# Shaping a nanobody against a Bacillaceae acetyltransferase

Our target was an acetyltransferase family protein from Bacillaceae.

Its sequence: MLTDSFVSKDVRLDTWIRNLSNAYEHHILGLVSTTLIMHGGKLIGFYAARVGNLEVEEDEKKQLKGEAYIPSVEILYFVMHKDYEGQGIGSMTMMDLIADLIEANAYMAIRYLFCWSVDVPKTLHFYRNRGFDMMDTQQDGLRLMRFAIPDTRDIQLISEYNDDLLI

The site spanned several helices, the neighboring strands and their loops, and our binder was a nanobody of 120 residues.

The starting sequence: EVQLVESGGGLVQPGGSLRLSCAASGFTFSRFAIAWFRQAPGKEREFVAESFPAGEKNYGASVVGRFTMSRDDSKNTVYLQMNSLRAEDTAVYYCAALYYQFGEVALDYWGQGTLVTVSS

Backbone model:
């Protein structure tokens, strides 16, 4: 499924393939986690995410006792092949990512899933329809969109250490 | 107040070299891919090279092996080293900042261009 162009810098590739190549290389470098969406042996989409810090909003500063940044996950790529758009696959993929983050939140703090979206209605609608909040924050023609990860965590317990390790 | 300013263009003989610079300001440099495009008179604008944030680079088929792109995030600047120049490399070279969303360019900012002339 992955082609020679995935590891090639051949510039005859369209923007879709250049984006995929970048996500793949960043995954190999340990800078993002890239997930491929497959159907019938064909690559039909991909997404990439990384650990990121989100600046605390003004209305959150008091609640968070002056923390400057919130541990979160950033979506850098979320791409569906256009022949497979409009079939609910993007929604199912996003729900799977959120479910993975809820589970990961038991082991490392993840308060938000977020992205920087171009600030146009059609694009914002994509994220709003999938449960993201449109924030007032704008930078560089981009709007902050975030999804609050449900907080169902309990403190983890480890109870299998033997008495020889205790002092 | 986004600005991209190209420099380093000029007249050079075939087989020669030039180094172009693109200085960026007014946006979060590390959030954008930076690309070079060129346009020769009477021709369509052509993709030359691209540097994604964190270093992945792509080159146009007509320049691969001859041009090398580098990126200095501390100076908000990219460079295009052009070697083994040919007459067909004569064009106005444009720097662009590209933001991709859903696999396509969703937002772009462009410089004014710098002329490169390759002539004996």
């Amino acid at each position: 499924m992955l082609t020679d162009s995935f590891v090639s810098k051949d510039v005859r590739l369209d923007t879709w393939i250049r984006n995929l190549s970048n996500a793949y290389e960043h995954h190999i470098l340990g800078l993002v986690s890239t997930t491929l969406i497959m159907h019938g042996g064909k690559l039909i989409g991909f997404y990439a995410a990384r650990v990121g810090n989100l600046e605390v909003e003004e209305d959150e500063k008091k609640q968070l006792k002056g923390e400057a940044y919130i541990p979160s996950v950033e979506i850098l790529y979320f791409v569906m092949h256009k022949d497979y758009e409009g079939q609910g696959i993007g929604s199912m993929t996003m729900m799977d990512l959120i479910a993975d983050l809820i589970e990961a939140n038991a082991y490392m703090a993840i308060r938000y899933l977020f992205c920087w979206s171009v600030d146009v209605p059609k694009t914002l609608h994509f994220y709003r329809n999938r449960g993201f909040d449109m924030m007032d924050t704008q930078q560089d023609g981009l709007r902050l969109m975030r999804f609050a990860i449900p907080d169902t965590r309990d403190i983890q317990l480890i109870s299998e250490y033997n008495d020889d390790l205790l002092i | 107040e986004v600005q991209l300013v190209e420099s380093g263009g000029g007249l050079v003989q075939p087989g020669g070299s030039l180094r172009l610079s693109c200085a960026a300001s007014g946006f979060t440099f590390s959030r954008f891919a930076i690309a070079w495009f060129r346009q020769a008179p009477g021709k369509e604008r052509e993709f030359v090279a691209e540097s994604f944030p964190a270093g992945e680079k792509n080159y146009g088929a007509s320049v691969v092996g001859r041009f090398t792109m580098s990126r200095d995030d501390s100076k908000n600047t990219v460079y295009l080293q052009m070697n083994s120049l040919r007459a067909e490399d004569t064009a106005v070279y444009y720097c662009a900042a590209l933001y991709y969303q859903f696999g396509e360019v969703a937002l772009d900012y462009w410089g004014q261009g710098t002329l490169v002339t390759v002539s004996s």

We'll number residues sequentially along each chain, without an antibody scheme. The nanobody's CDR1 met the target loop carrying Gln139 and Asp140, CDR2 lay against the helix bearing Arg18 and Asn22, and CDR3 reached across target Thr15, Val118 and Phe126. Every structure and binding outcome you'll meet was computed, and none was measured. Each mutant was built on the current lead, initially the starting design, and compared with it.

## CDR3 and CDR1

Let's begin with Gly103Gln and Ala106Leu, made together in CDR3. The glycine's backbone had hydrogen-bonded to target Thr15, and the alanine had rested on target Val118. This mutant underperformed badly in silico, and no reliable binding pose emerged. Both side chains grew, so crowding was plausible, but neither could be singled out.

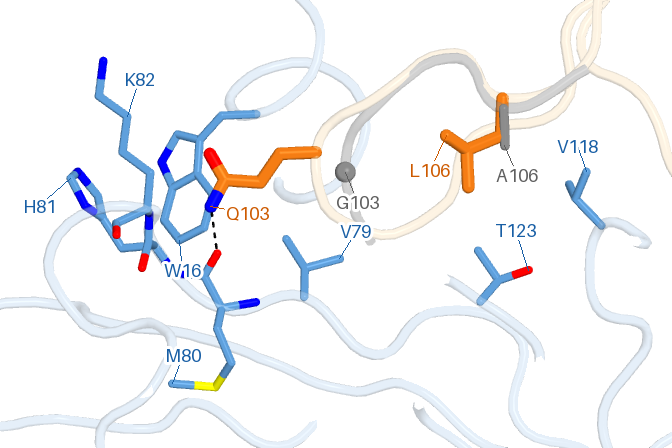
Gly103Gln and Ala106Leu, with old side chains gray, new ones orange, and target residues including Val79, Val118 and Thr123 blue. The close-ups each come from a single predicted structure, whose polar contacts are dashed; the text goes by what most predictions agree on, which may be fewer bonds.

In CDR1, Arg31Leu replaced an arginine that touched target Trp116 and Leu142, hydrogen-bonded to Gln139 and formed a salt bridge with Asp140. The substitution was predicted to diminish binding. Leucine kept only the Leu142 contact, although binder Thr28 picked up a hydrogen bond to Gln139. The position seemed to suit arginine's reach and charge.

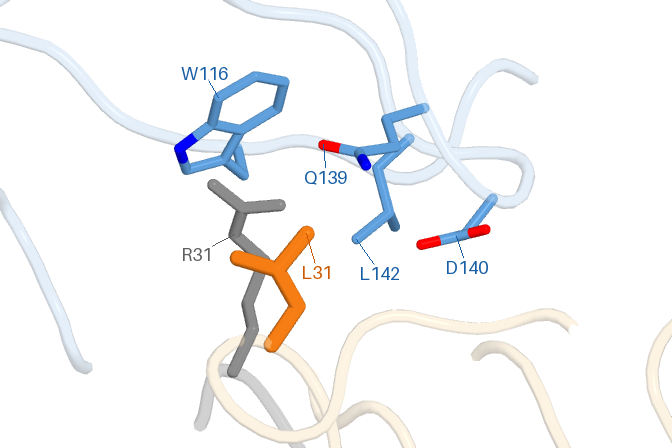
Arg31Leu beside target Trp116, Gln139, Asp140 and Leu142.

Next came Phe32Gly with Tyr59Pro. The phenylalanine had leaned on target Asp140, while the CDR2 tyrosine had no consistent partner. The pair was computed to be strongly unfavorable, leaving the nanobody's placement uncertain. Glycine loosens a backbone and proline constrains it, so either might have distorted its loop.

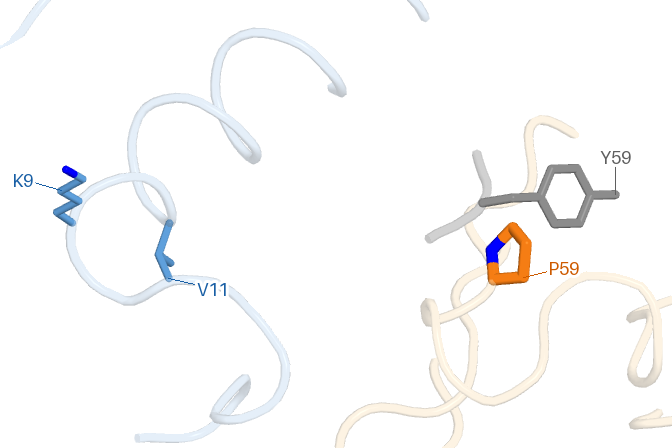
Tyr59Pro with target Lys9 and Val11.

Gly103Glu changed only the CDR3 residue whose backbone met target Thr15. Predicted binding diminished sharply, and the complex had no convincing arrangement. Glycine fits spaces and backbone angles that other residues cannot, and this loop may have depended on that freedom.

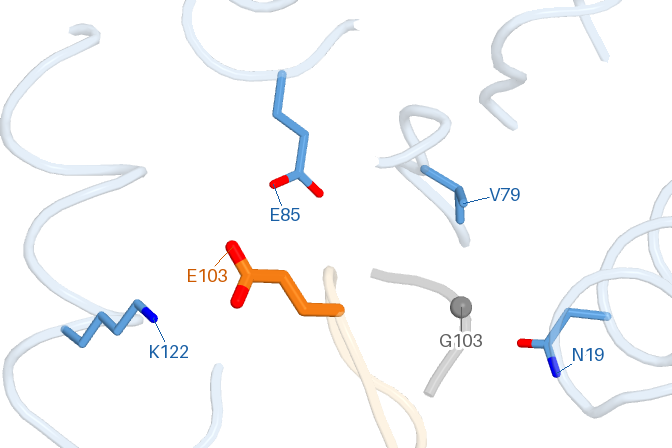
Gly103Glu laid onto the earlier design's pose, near target Asn19, Val79, Glu85 and Lys122.

Arg31Ser was paired with Phe52Leu in CDR2. The arginine, remember, had bridged to target Asp140, and the phenylalanine had covered target Arg18 and Asn22. In silico, the mutant underperformed by a wide margin, with no dependable pose. Shrinking both side chains may have removed support on two sides at once.

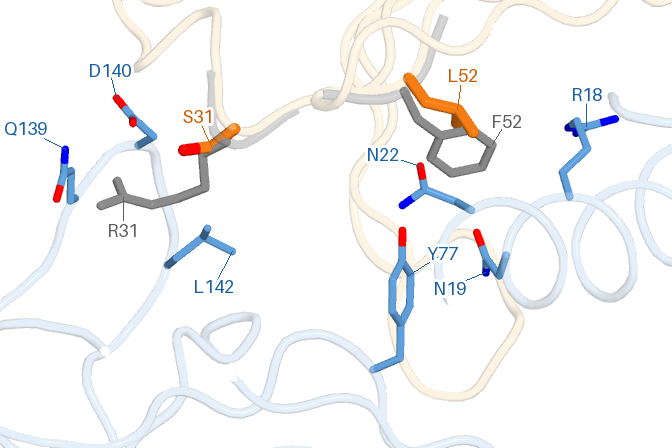
Arg31Ser and Phe52Leu with target residues including Arg18, Asn22, Gln139 and Asp140.

## Around the target's Asp140 loop

Now consider Gly26Asp with Leu107Tyr. The CDR1 glycine had just grazed target Asp140, and the CDR3 leucine had sat against target Gly141. Together they were computed to be highly unfavorable, and their new contacts could not be trusted. Repulsion between aspartates was one possible cause, and the tyrosine's bulk another.

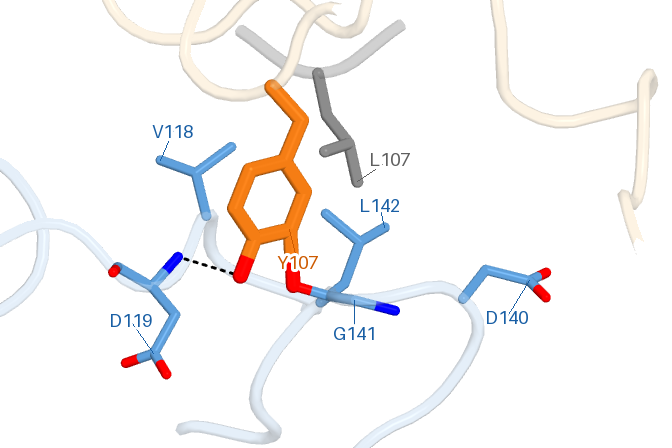
Leu107Tyr near target Val118, Asp140, Gly141 and Leu142.

Leu107Phe altered that same contact with target Gly141 on its own. It was predicted to diminish binding greatly, and the nanobody found no clear placement. With both aromatic replacements faring poorly, we might infer that a rigid ring fitted badly so near the target's backbone.

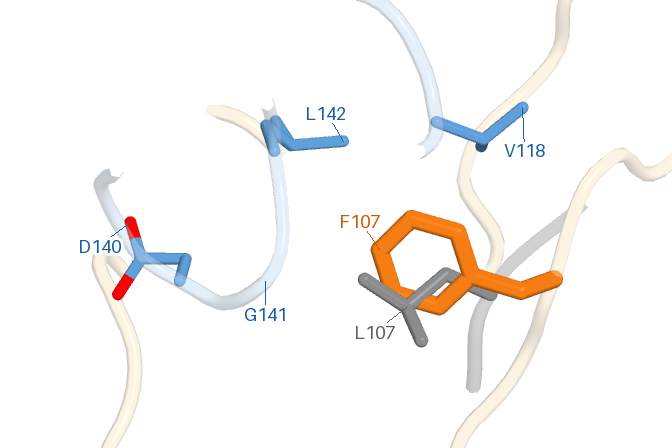
Leu107Phe with target Val118, Asp140, Gly141 and Leu142.

## Along the target's Arg18 helix

Asn58Trp and Tyr100Lys changed two neighbors of target Arg18. The asparagine had touched it, while the tyrosine had hydrogen-bonded to it and lain against target Thr15 and Asn19. This mutant underperformed in silico, and its pose was uncertain. Lysine removed an aromatic surface and probably brought positive charge near the arginine, though this pair alone could not assign blame.

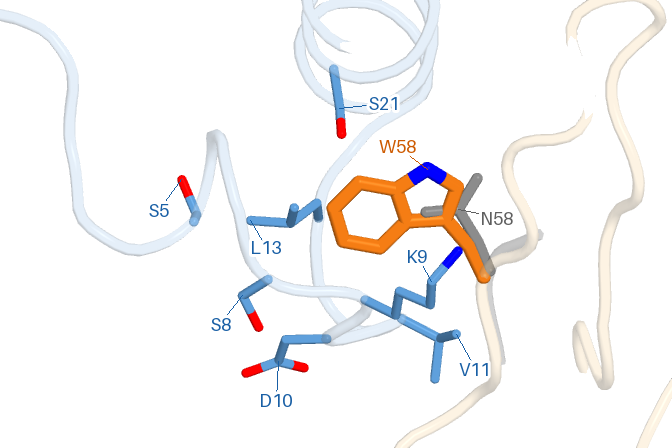
Asn58Trp laid onto the earlier design's pose, with target residues including Val11, Leu13 and Ser21.

Asn58His exchanged just the CDR2 asparagine beside target Arg18. It was predicted to boost binding and became the current lead. Histidine kept the arginine contact, while binder Phe37 and Val105 both gained contact with target Phe6. The benefit may have come from a subtle change in how the nanobody sat.

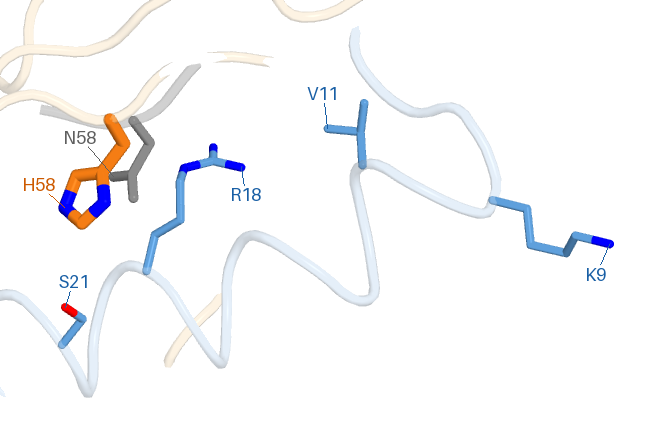
Asn58His with target Lys9, Val11, Arg18 and Ser21.

His58Trp then enlarged the ring resting on target Arg18. The change was computed to be about neutral, so histidine stayed. Tryptophan touched both Arg18 and target Ser21, but the extra surface apparently added little. Because tryptophan was tolerated here, Tyr100Lys became the likelier cause of the earlier pair's setback.

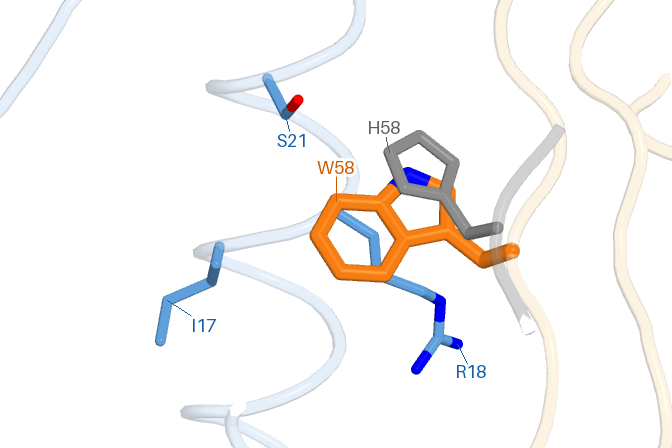
His58Trp beside target Ile17, Arg18 and Ser21.

## Across CDR3

Leu98Glu and Ala106Glu introduced two acids where the leucine had touched target Phe6 and the alanine target Val118. The mutant outperformed the current lead in silico, and both substitutions were carried forward. Glu98 formed a salt bridge with target Arg12, while Glu106 bridged to target Lys122 and lay against Val118 and Thr123.

The pose also shifted. Binder Phe47 moved from target Arg18 to Arg12, binder Glu50 gained a bridge to Arg12, and the backbone of binder Ala54 bonded to target Asn22. Binder Phe37 and Phe52 let go of target Phe6 and Asn19, respectively. Complementary charge probably helped, although neither glutamate was tested alone.

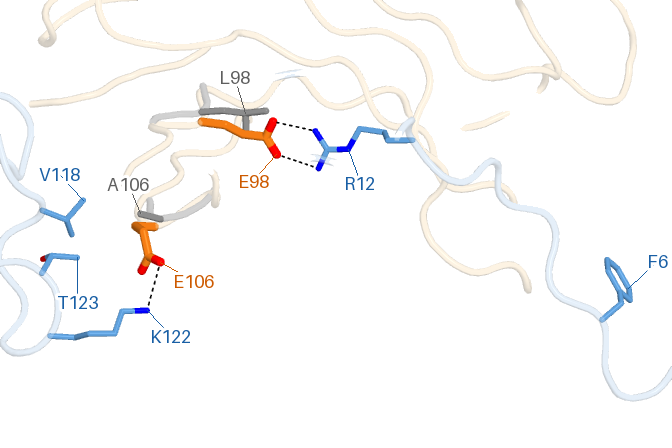
Leu98Glu and Ala106Glu with target Phe6, Arg12, Val118, Lys122 and Thr123.

Gly103Glu returned in this new setting, where the glycine's backbone bonded to target Asn19. It was computed to be severely unfavorable, with no credible pose. Notice that acids were not welcome everywhere: this position apparently still needed glycine's small size or flexibility.

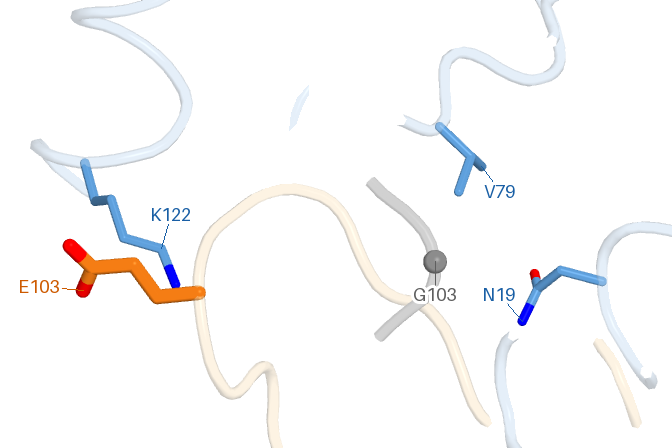
Gly103Glu laid onto the earlier design's pose, near target Asn19, Val79 and Lys122.

Val105Ile added a single carbon to a residue with no stable target contact in the current lead. The mutant underperformed dramatically in silico and could not be placed reliably. The contacts did not explain why.

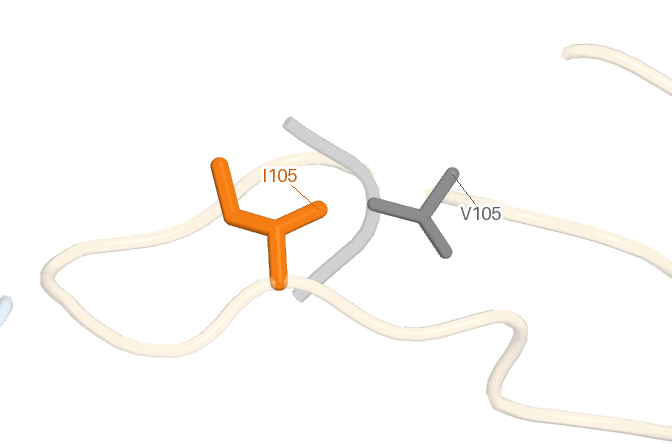
Val105Ile laid onto the earlier design's pose, with no target residue close enough to draw.

## CDR1 beside target Gln139 and Asp140

Gly26Leu put a side chain on the glycine that only brushed target Asp140. This was computed to be favorable, and the mutant became the current lead. Leu26 and binder Val2 both settled against Asp140, while binder Phe27 moved its packing to Gln139 and made a backbone hydrogen bond to Asp140. Binder Arg31 lost its polar links to those two target residues, so the closer fit around the loop presumably outweighed that cost.

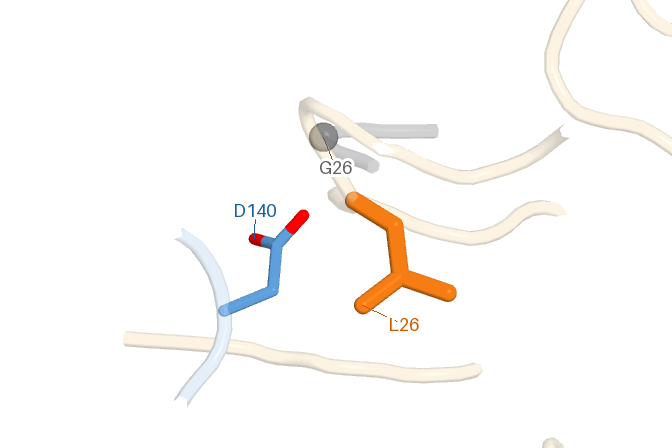
Gly26Leu beside target Asp140.

Thr28Met replaced a threonine that touched target Gln139 and hydrogen-bonded to Asp140 through both backbone and side chain. The substitution was predicted to boost binding, and it was kept. Methionine gave up the side-chain bond, retained the backbone one, and spread across target Trp116, Gln139 and Leu142, while binder Arg31 left Trp116. A long, flexible, nonpolar side chain probably suited this hydrophobic patch.

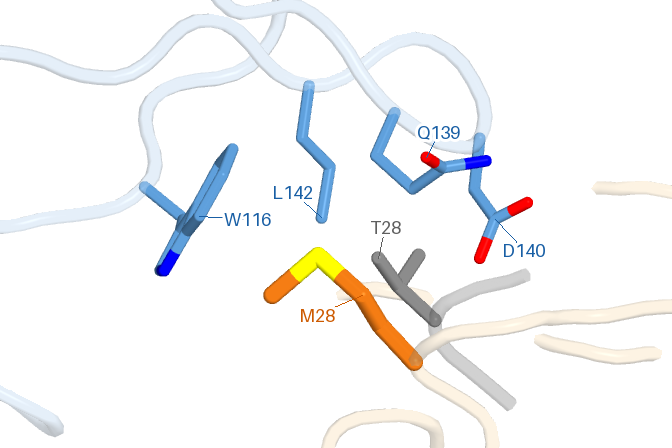
Thr28Met with target Trp116, Gln139, Asp140 and Leu142.

## The interface as a whole

That mutant was the best overall, carrying Gly26Leu, Thr28Met, Asn58His, Leu98Glu and Ala106Glu. It far outperformed the starting design in silico, and its interface was predicted with confidence.

The final sequence: EVQLVESGGGLVQPGGSLRLSCAASLFMFSRFAIAWFRQAPGKEREFVAESFPAGEKHYGASVVGRFTMSRDDSKNTVYLQMNSLRAEDTAVYYCAAEYYQFGEVELDYWGQGTLVTVSS

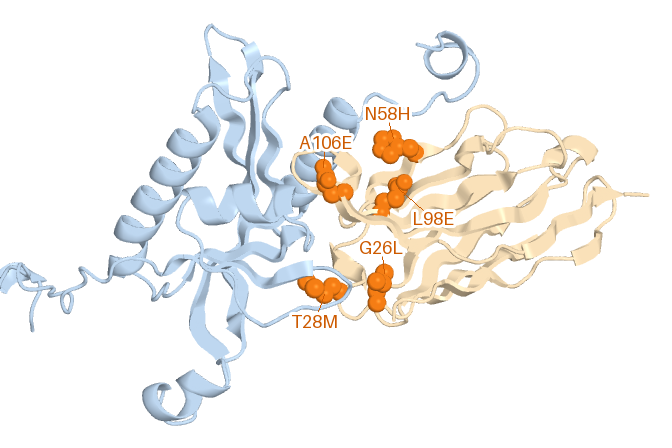
The final complex, with the target pale blue, the binder pale orange and the substituted side chains as orange spheres.

So what did this target want from a binder? In CDR1, the predictions favored nonpolar side chains at 26 and 28, covering the target's Asp140 loop and Trp116, with backbone hydrogen bonds holding Asp140. They preferred arginine to leucine at 31, where it ended up bridging to target Glu74, despite target Arg50 nearby.

Against target Arg18, the favored design placed Glu50 and the rings of Phe52, His58 and Tyr100, with tryptophan serving about as well at 58. In CDR3, Tyr99 and Gln101 supplied hydrogen bonds to the target's Trp116 strand, and Phe102 met target Phe126 and Tyr127, though those three binder residues were never varied. Glutamates at 98 and 106 were favored as a pair. The first kept its bridge to target Arg12, while the second finished with only its packing against target Val118 and Thr123.

The predictions argued against replacing binder Gly103, putting an aromatic ring at 107 or enlarging Val105 to isoleucine. More tentatively, since those substitutions came in pairs, they also discouraged stripping the rings from binder positions 32, 52 and 100.